Researcher: The target is thioredoxin from Aeropyrum.

Target sequence: MWCSDRMGETVSGSLYQVARTLKDELLKIGDIISRRSSQILVDIDNENLPKVLSQHRVAVILFTAEWCGRCILMQDILTRIASRLFRDDIVFGRVDVDRAFSLAERYGVQHIPTTLIIVEGRVVDALVGSVSEEKLLERINRELTDIEKGGKRIAEKSK

Starting minibinder: NPMSDEEIFEAFRNNPEEGLEQGDRELAERFLRLLKRLGERHPDFRRLYRTFRPQFDQRFPGQ

The two are predicted to dock like this:
């Protein structure tokens, strides 16, 4: 089709044809993003959450669902951040709220996408809805900085 | 209360006929700009932009 060897046939004549093709392509791209995310993000459920939290000081967890179109773009953002932060003390994961509904309830997640930052097993930040890559990275780096300054808080309080 | 980029993406993913049928050139332009921006890092979005840019221009001719 995009080959353009026939002018009349390369230009779809109906709005319905354009819309249907566009929908099909967007669904295919969503699948590609989801598969790439599965190669980098840890799929988190009720069974593996305790292990994930015990093995990593920081967990950045995206709550998502397959029906959530908005979540596709947040998965891409989180996957890009995960690809840039080569740290053993951080895990980047996702929770499918349809498969692990009790986790969404436990963490009070009422809207998706929602990204939780968990430090040493405690939720320290919750970003509800879509956020830019820059904002998410800034929030993650803030928590990493606070962890590094934890010992300094003890010295500060001893005045 | 303008739609976010993510809401525009979802709207066109779920019901592209509504976006195109309403004849909203501004919404269609925002969607195309989103595809172009995503295409800077994703070859599949880049291909999608190149495929649909001419078709949107034909649907929404003029300036």
């Amino acid at each position: 089709m995009w080959c353009s060897d026939r002018m009349g046939e390369t230009v779809s004549g109906s709005l319905y044809q354009v819309a249907r093709t566009l929908k099909d392509e967007l669904l295919k791209i969503g699948d590609i993003i989801s598969r790439r995310s599965s190669q980098i993000l840890v799929d988190i459920d009720n069974e593996n959450l305790p292990k994930v939290l015990s093995q990593h000081r920081v967990a950045v967890i995206l709550f998502t669902a397959e029906w959530c179109g908005r979540c596709i773009l947040m998965q891409d953002i989180l996957t890009r951040i995960a690809s840039r932060l080569f740290r053993d003390d951080i895990v980047f994961g996702r929770v499918d709220v349809d498969r692990a509904f009790s986790l969404a309830e436990r963490y009070g997640v009422q809207h998706i996408p929602t990204t939780l930052i968990i430090v040493e097993g405690r939720v320290v930040d919750a970003l509800v809805g879509s956020v830019s890559e820059e904002k998410l990275l800034e929030r993650i780096n803030r928590e990493l900085t606070d962890i590094e300054k934890g010992g300094k808080r003890i010295a500060e309080k001893s005045k | 209360n303008p739609m976010s980029d993510e809401e525009i993406f979802e709207a066109f993913r779920n019901n592209p006929e509504e976006g195109l049928e309403q004849g909203d050139r501004e919404l269609a332009e925002r969607f195309l700009r989103l595809l172009k921006r995503l295409g800077e890092r994703h070859p599949d979005f880049r291909r999608l932009y190149r495929t649909f840019r001419p078709q949107f221009d034909q649907r929404f001719p003029g300036q």

Modeller: Every structure and every effect on binding discussed here is computed, not measured.

Researcher: What is your best estimate of how F9L+N14S+E17D affects binding?

Modeller: It weakens it greatly, by this estimate. In the starting binder, Phe9 in helix 1 lies against the target's Leu26, Ile72 and Leu73, the Asn14 backbone hydrogen-bonds to target Lys23, and Glu17 touches target Ala19. The variant has no reliable docked position. A smaller residue 9 may underfill that hydrophobic patch, but the three edits cannot be separated.

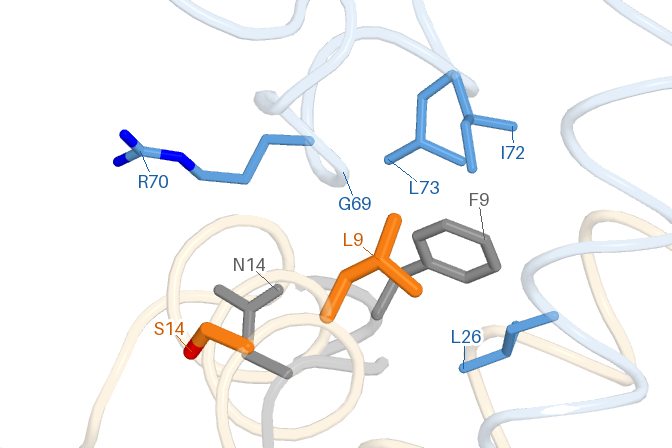
F9L and N14S near target Leu26, Ile72 and Leu73, with old side chains gray, new ones orange and target residues blue. Each close-up shows one of several predicted models, with close polar atoms joined by dashes; the text counts only contacts that most of the models share.

Researcher: After R13F, how well does the binder bind?

Modeller: Probably better than before. Binder Arg13 in helix 1 rests on the target's Leu26, Leu27 and Ile72; Phe13 keeps all three and adds Gly69. An aromatic ring likely suits this nonpolar surface better than a charged chain, even though binder Glu10 loses a hydrogen bond to the Gly69 backbone. This variant becomes the template for further edits.

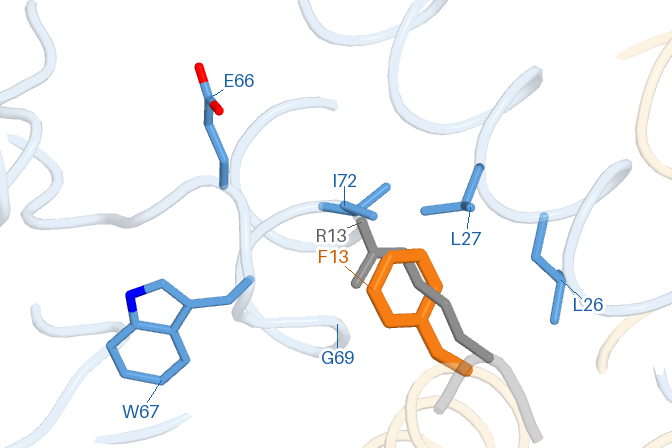
R13F with target Leu26, Leu27, Gly69 and Ile72.

Researcher: Weaker or stronger: the binder with E7H+R41D+D44F?

Modeller: Much weaker, as predicted, with no dependable binding arrangement. In the template, Glu7 only grazes target Arg70, Arg41 pairs with target Glu133 while lying near Arg80, and Asp44 touches target Ile29. Reversing the charge at 41 could turn a salt bridge into repulsion, though any of the edits may contribute.

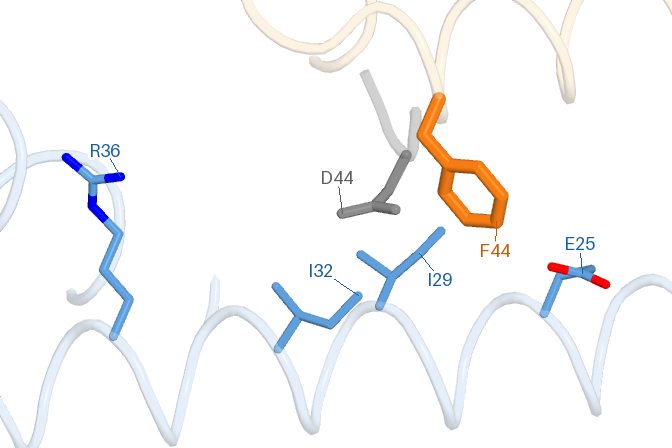
D44F with target Glu25, Ile29, Ile32 and Arg36.

Researcher: Is F45Y expected to increase affinity?

Modeller: No, a decrease is expected. Either ring at this helix 4 position contacts the target's Ile29 and Ile33, so the contacts there don't explain it. Perhaps the added hydroxyl is poorly accommodated beside two isoleucines.

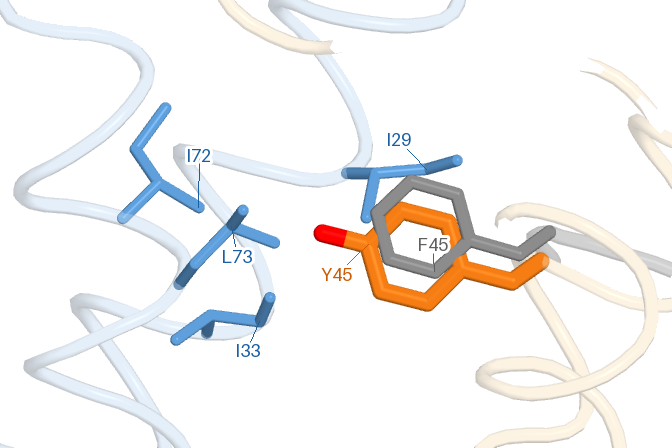
F45Y with target Ile29, Ile33, Ile72 and Leu73.

Researcher: Would you estimate that E6P+F9H+F13Y strengthens, weakens or preserves binding?

Modeller: It weakens it sharply, by this estimate, and the variant cannot be placed with confidence. All three sit in helix 1, where the template's Glu6 meets target Arg70 and Ser130, and Phe9 and Phe13 share target Leu26 and Gly69. Proline can disturb a helix and histidine is more polar than phenylalanine, but neither explanation is isolated here.

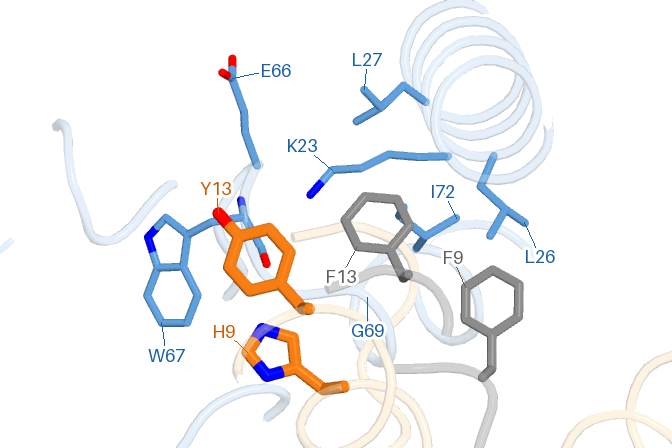
F13Y and F9H laid onto the earlier design's pose, near target Leu26, Leu27, Gly69 and Ile72.

Researcher: How well does it bind after L20F?

Modeller: Probably less well than before. Binder Leu20 in helix 2 fits against the target's Leu15, Val18 and Ala19. Phe20 keeps the first two but trades Ala19 for Leu22. Both side chains are hydrophobic, so I infer that leucine's shape fits better than a flat, bulkier ring.

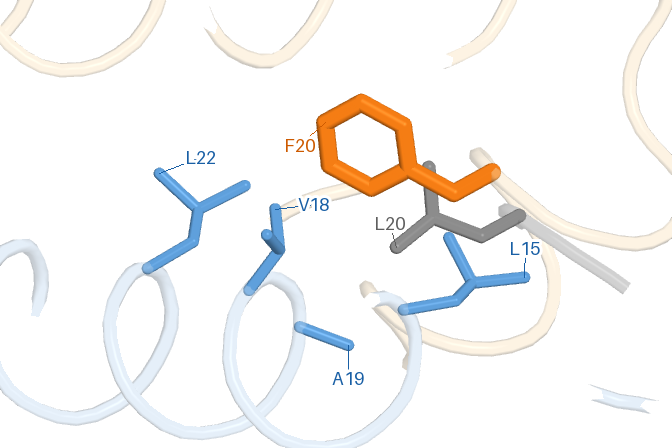
L20F with target Leu15, Val18, Ala19 and Leu22.

Researcher: Weaker or stronger with F52H?

Modeller: Weaker, in the prediction. Binder Phe52 in helix 4 covers the target's Val18, Thr21 and Leu22, whereas His52 no longer reaches Val18. The smaller, more polar ring is presumably a poorer cover for this largely hydrophobic stretch of helix.

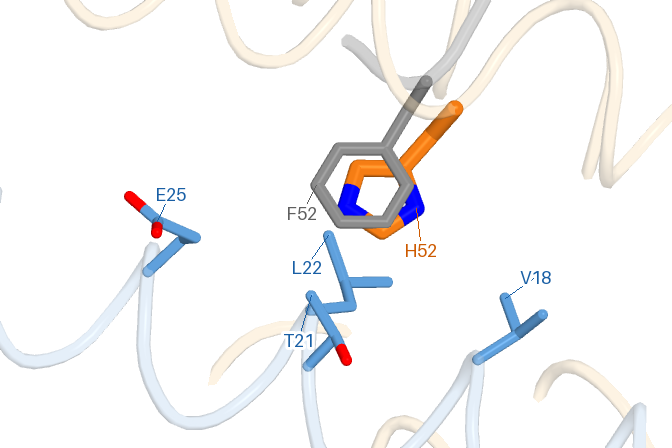
F52H with target Val18, Thr21, Leu22 and Glu25.

Researcher: Should we expect F13Y alone to raise affinity?

Modeller: No, essentially no change is expected. Binder Tyr13 retains the target's Leu26, Gly69 and Ile72, giving up Leu27. The site seems to accept either aromatic ring, which points to E6P, F9H or the combination as the trouble in the earlier triple variant. The template keeps Phe13.

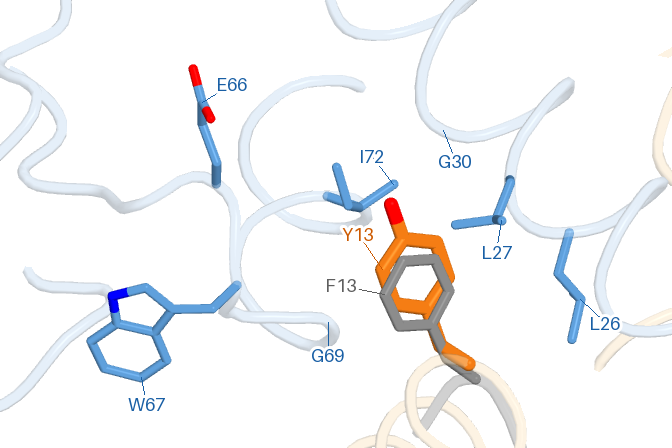
F13Y with target Leu26, Leu27, Gly69 and Ile72.

Researcher: What is your estimate for Q55R?

Modeller: It weakens binding, by this estimate. Binder Gln55 in helix 4 just brushes target Val18, and Arg55 settles against it. Elsewhere, binder Arg41 loses its salt bridge to target Glu133, and binder Arg59 leaves target Leu15. A charge beside valine, one helical turn from Arg59, may cost more than the closer contact earns.

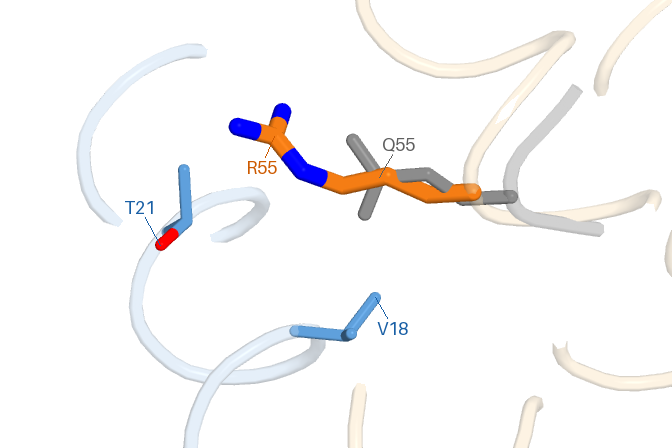
Q55R with target Val18 and Thr21.

Researcher: After F13R+N14S+R25E, how well does it bind?

Modeller: Probably far less well. The restored Arg13 touches only Leu26 on the target, losing Leu27, Gly69 and Ile72. Binder Ser14 lacks the backbone hydrogen bond to target Lys23, and binder position 25 has no lasting contact either way. Binder Glu10 also loses its salt bridge to target Arg70, although Glu6 gains hydrogen bonds to target Ser130. Removing the ring plausibly contributes, given R13F, but need not explain the whole drop.

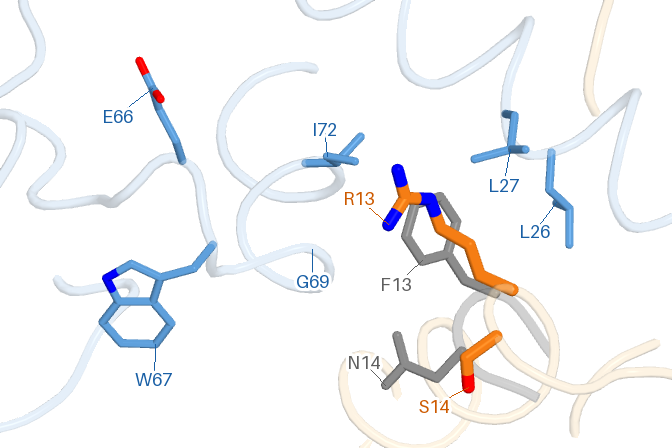
F13R and N14S near target Leu26, Leu27, Gly69 and Ile72.

Researcher: Is the binder with E10R weaker or stronger?

Modeller: It is predicted to be far weaker, with no credible docked arrangement. Binder Glu10 in helix 1 lies against target Arg70 and forms a salt bridge with it. Arginine would replace that attraction with two neighbouring positive charges, the likely cause.

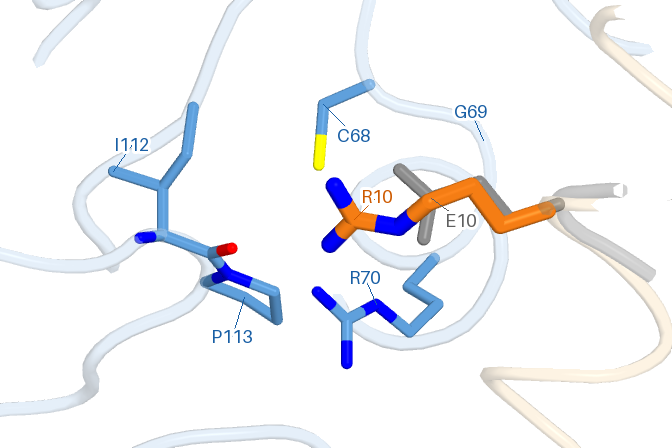
E10R laid onto the earlier design's pose, near target Cys68, Gly69 and Arg70.

Researcher: Is an increase in affinity expected from E6L?

Modeller: No, a decrease is expected. Binder Glu6 contacts the target's Arg70 and Ser130; Leu6 keeps Ser130 but exchanges Arg70 for Leu73. That hydrophobic contact apparently does not make up for losing a polar side chain beside an arginine and a serine.

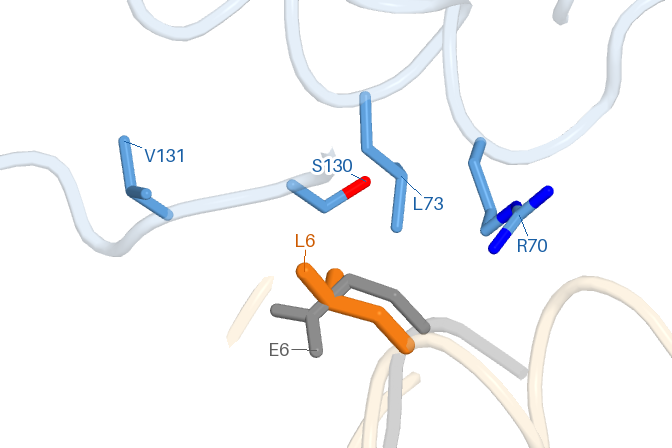
E6L with target Arg70, Leu73, Ser130 and Val131.

Researcher: Does L38F strengthen, weaken or preserve binding, by your estimate?

Modeller: It weakens it greatly, by this estimate. The template's Leu38 in helix 3 rests on target Leu73. With phenylalanine there is no trustworthy placement from which to read contacts. The ring may be too bulky for the interface or for the binder's own packing.

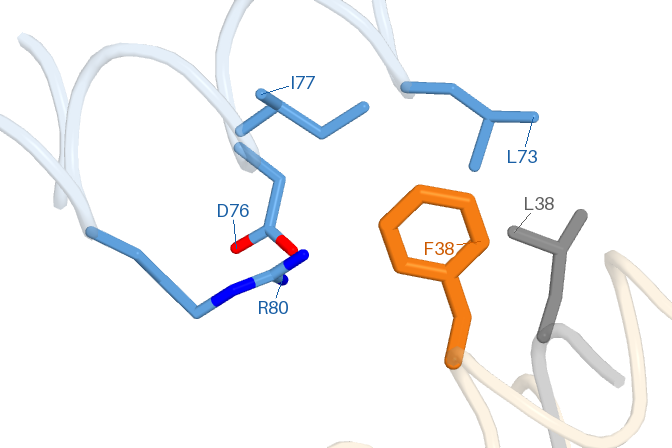
L38F with target Leu73, Asp76, Ile77 and Arg80.

Researcher: How does it bind after E7Q+E10D+L20M?

Modeller: Probably much less well. Binder Gln7 drops the faint contact with target Arg70. Asp10 keeps the Arg70 salt bridge and adds hydrogen bonds to the target backbone at Gly69 and Arg70. Met20 holds target Leu15 and Ala19 but loses Val18, and neighbouring binder Glu21 leaves Leu15. Looser helix 2 packing may matter, but these contacts don't account well for so large a drop.

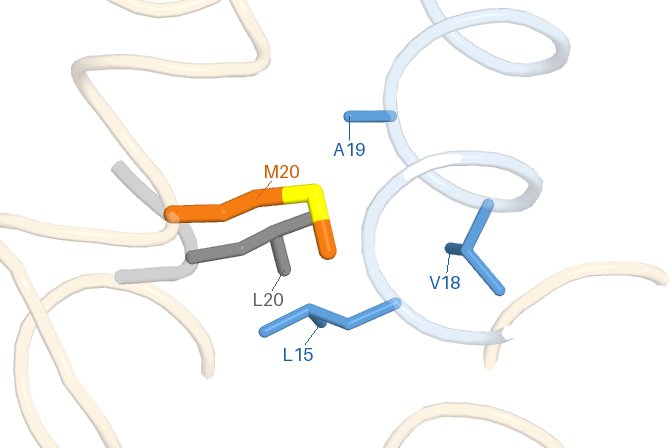
L20M with target Leu15, Val18 and Ala19.

Researcher: Weaker or stronger: the binder with F9Y+A11L+D44E?

Modeller: Much stronger, as predicted, and it becomes the template. Binder Tyr9 contacts the target's Leu26, Gly69 and Leu73, just as Phe9 does, and position 11 makes no consistent target contact before or after. Glu44 in helix 4, longer than aspartate, keeps target Ile29, adds Ile32 and forms a salt bridge with Arg36.

Nearby, binder His42 gains a hydrogen bond to Arg36, and binder Arg41 switches its salt bridge from target Glu133 to Asp76. Binder Phe13 also reaches target Trp67. The new polar network is a plausible reason for the gain, but no edit can be credited on its own.

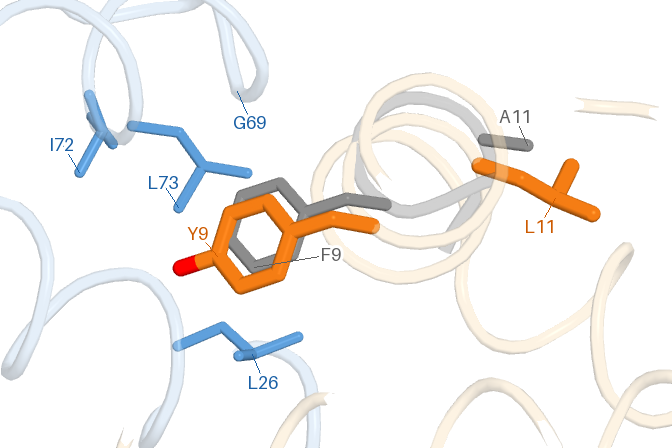
F9Y and A11L near target Leu26, Gly69, Ile72 and Leu73.

Researcher: Is E6H expected to increase affinity?

Modeller: Yes, an increase is expected, and this is the new template. Binder Glu6 now contacts the target's Arg70, Leu73 and Ser130; His6 keeps all three and adds a hydrogen bond to Ser130. Histidine offers both a ring for packing and nitrogens for hydrogen bonding, which may explain why it helps where leucine does not.

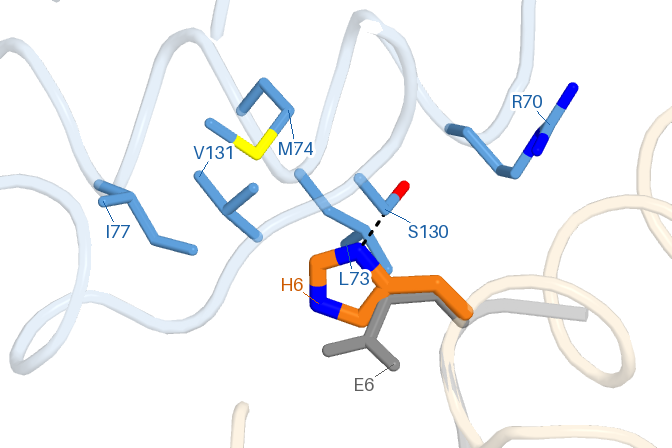
E6H with target Arg70, Leu73, Ser130 and Val131.

Researcher: What is your best estimate for Y9E?

Modeller: It weakens binding greatly, by this estimate. Binder Tyr9 covers the target's Leu26, Gly69 and Leu73, whereas Glu9 only skims Leu73 and Ser130. The binder shifts: His6 loses Leu73 and its Ser130 hydrogen bond, and Phe13 leaves target Leu27 and picks up Leu73. A carboxylate is probably a poor substitute for a ring on this hydrophobic patch.

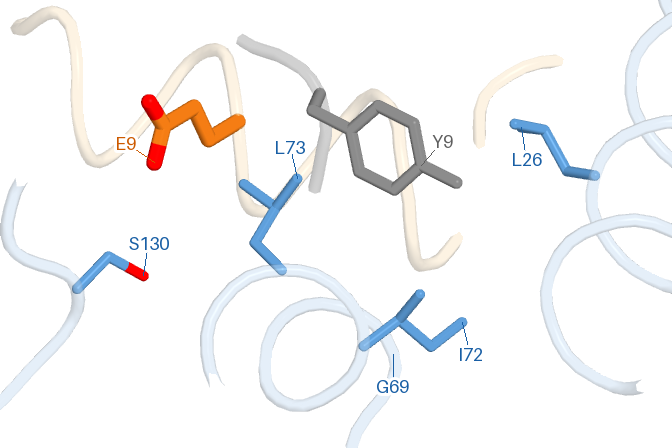
Y9E with target Leu26, Gly69, Leu73 and Ser130.

Researcher: Which design is best overall?

Modeller: The template carrying R13F, F9Y+A11L+D44E and E6H. It is predicted to bind far better than the starting binder, with a confidently modelled interface.

Its sequence: NPMSDHEIYELFFNNPEEGLEQGDRELAERFLRLLKRLGERHPEFRRLYRTFRPQFDQRFPGQ

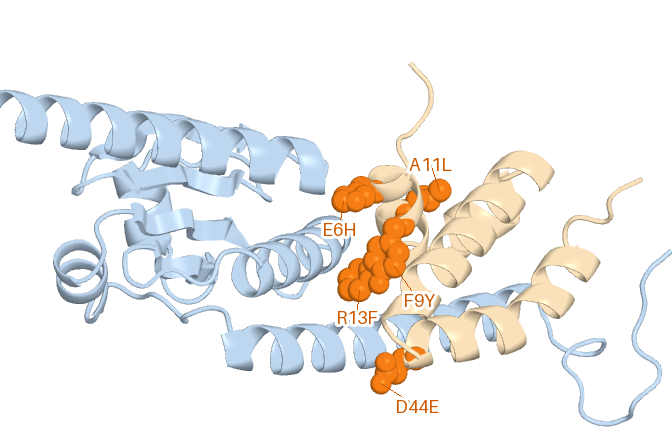
The whole final complex, with the target pale blue, the binder pale orange and side chains that differ from the start as orange spheres.

Researcher: What does this target want from a binder?

Modeller: The predictions favor a well-fitted hydrophobic centre. That means aromatic rings at binder positions 9 and 13 over the target's Leu26, Gly69, Ile72 and Leu73; leucine at 20 and phenylalanine at 52 along target Leu15 to Leu22; leucine at 38 against Leu73; and phenylalanine at 45 against Ile29 and Ile33.

Around that centre they favor matched polar partners: binder Glu10 for target Arg70, His6 for target Ser130 and, less certainly because it arrives with other edits, Glu44 for target Arg36.

They disfavor charged residues at binder positions 9 and 13, arginine at 10 or 55, leucine at 6, bulky rings at 20 or 38, and more polar rings at 45 or 52.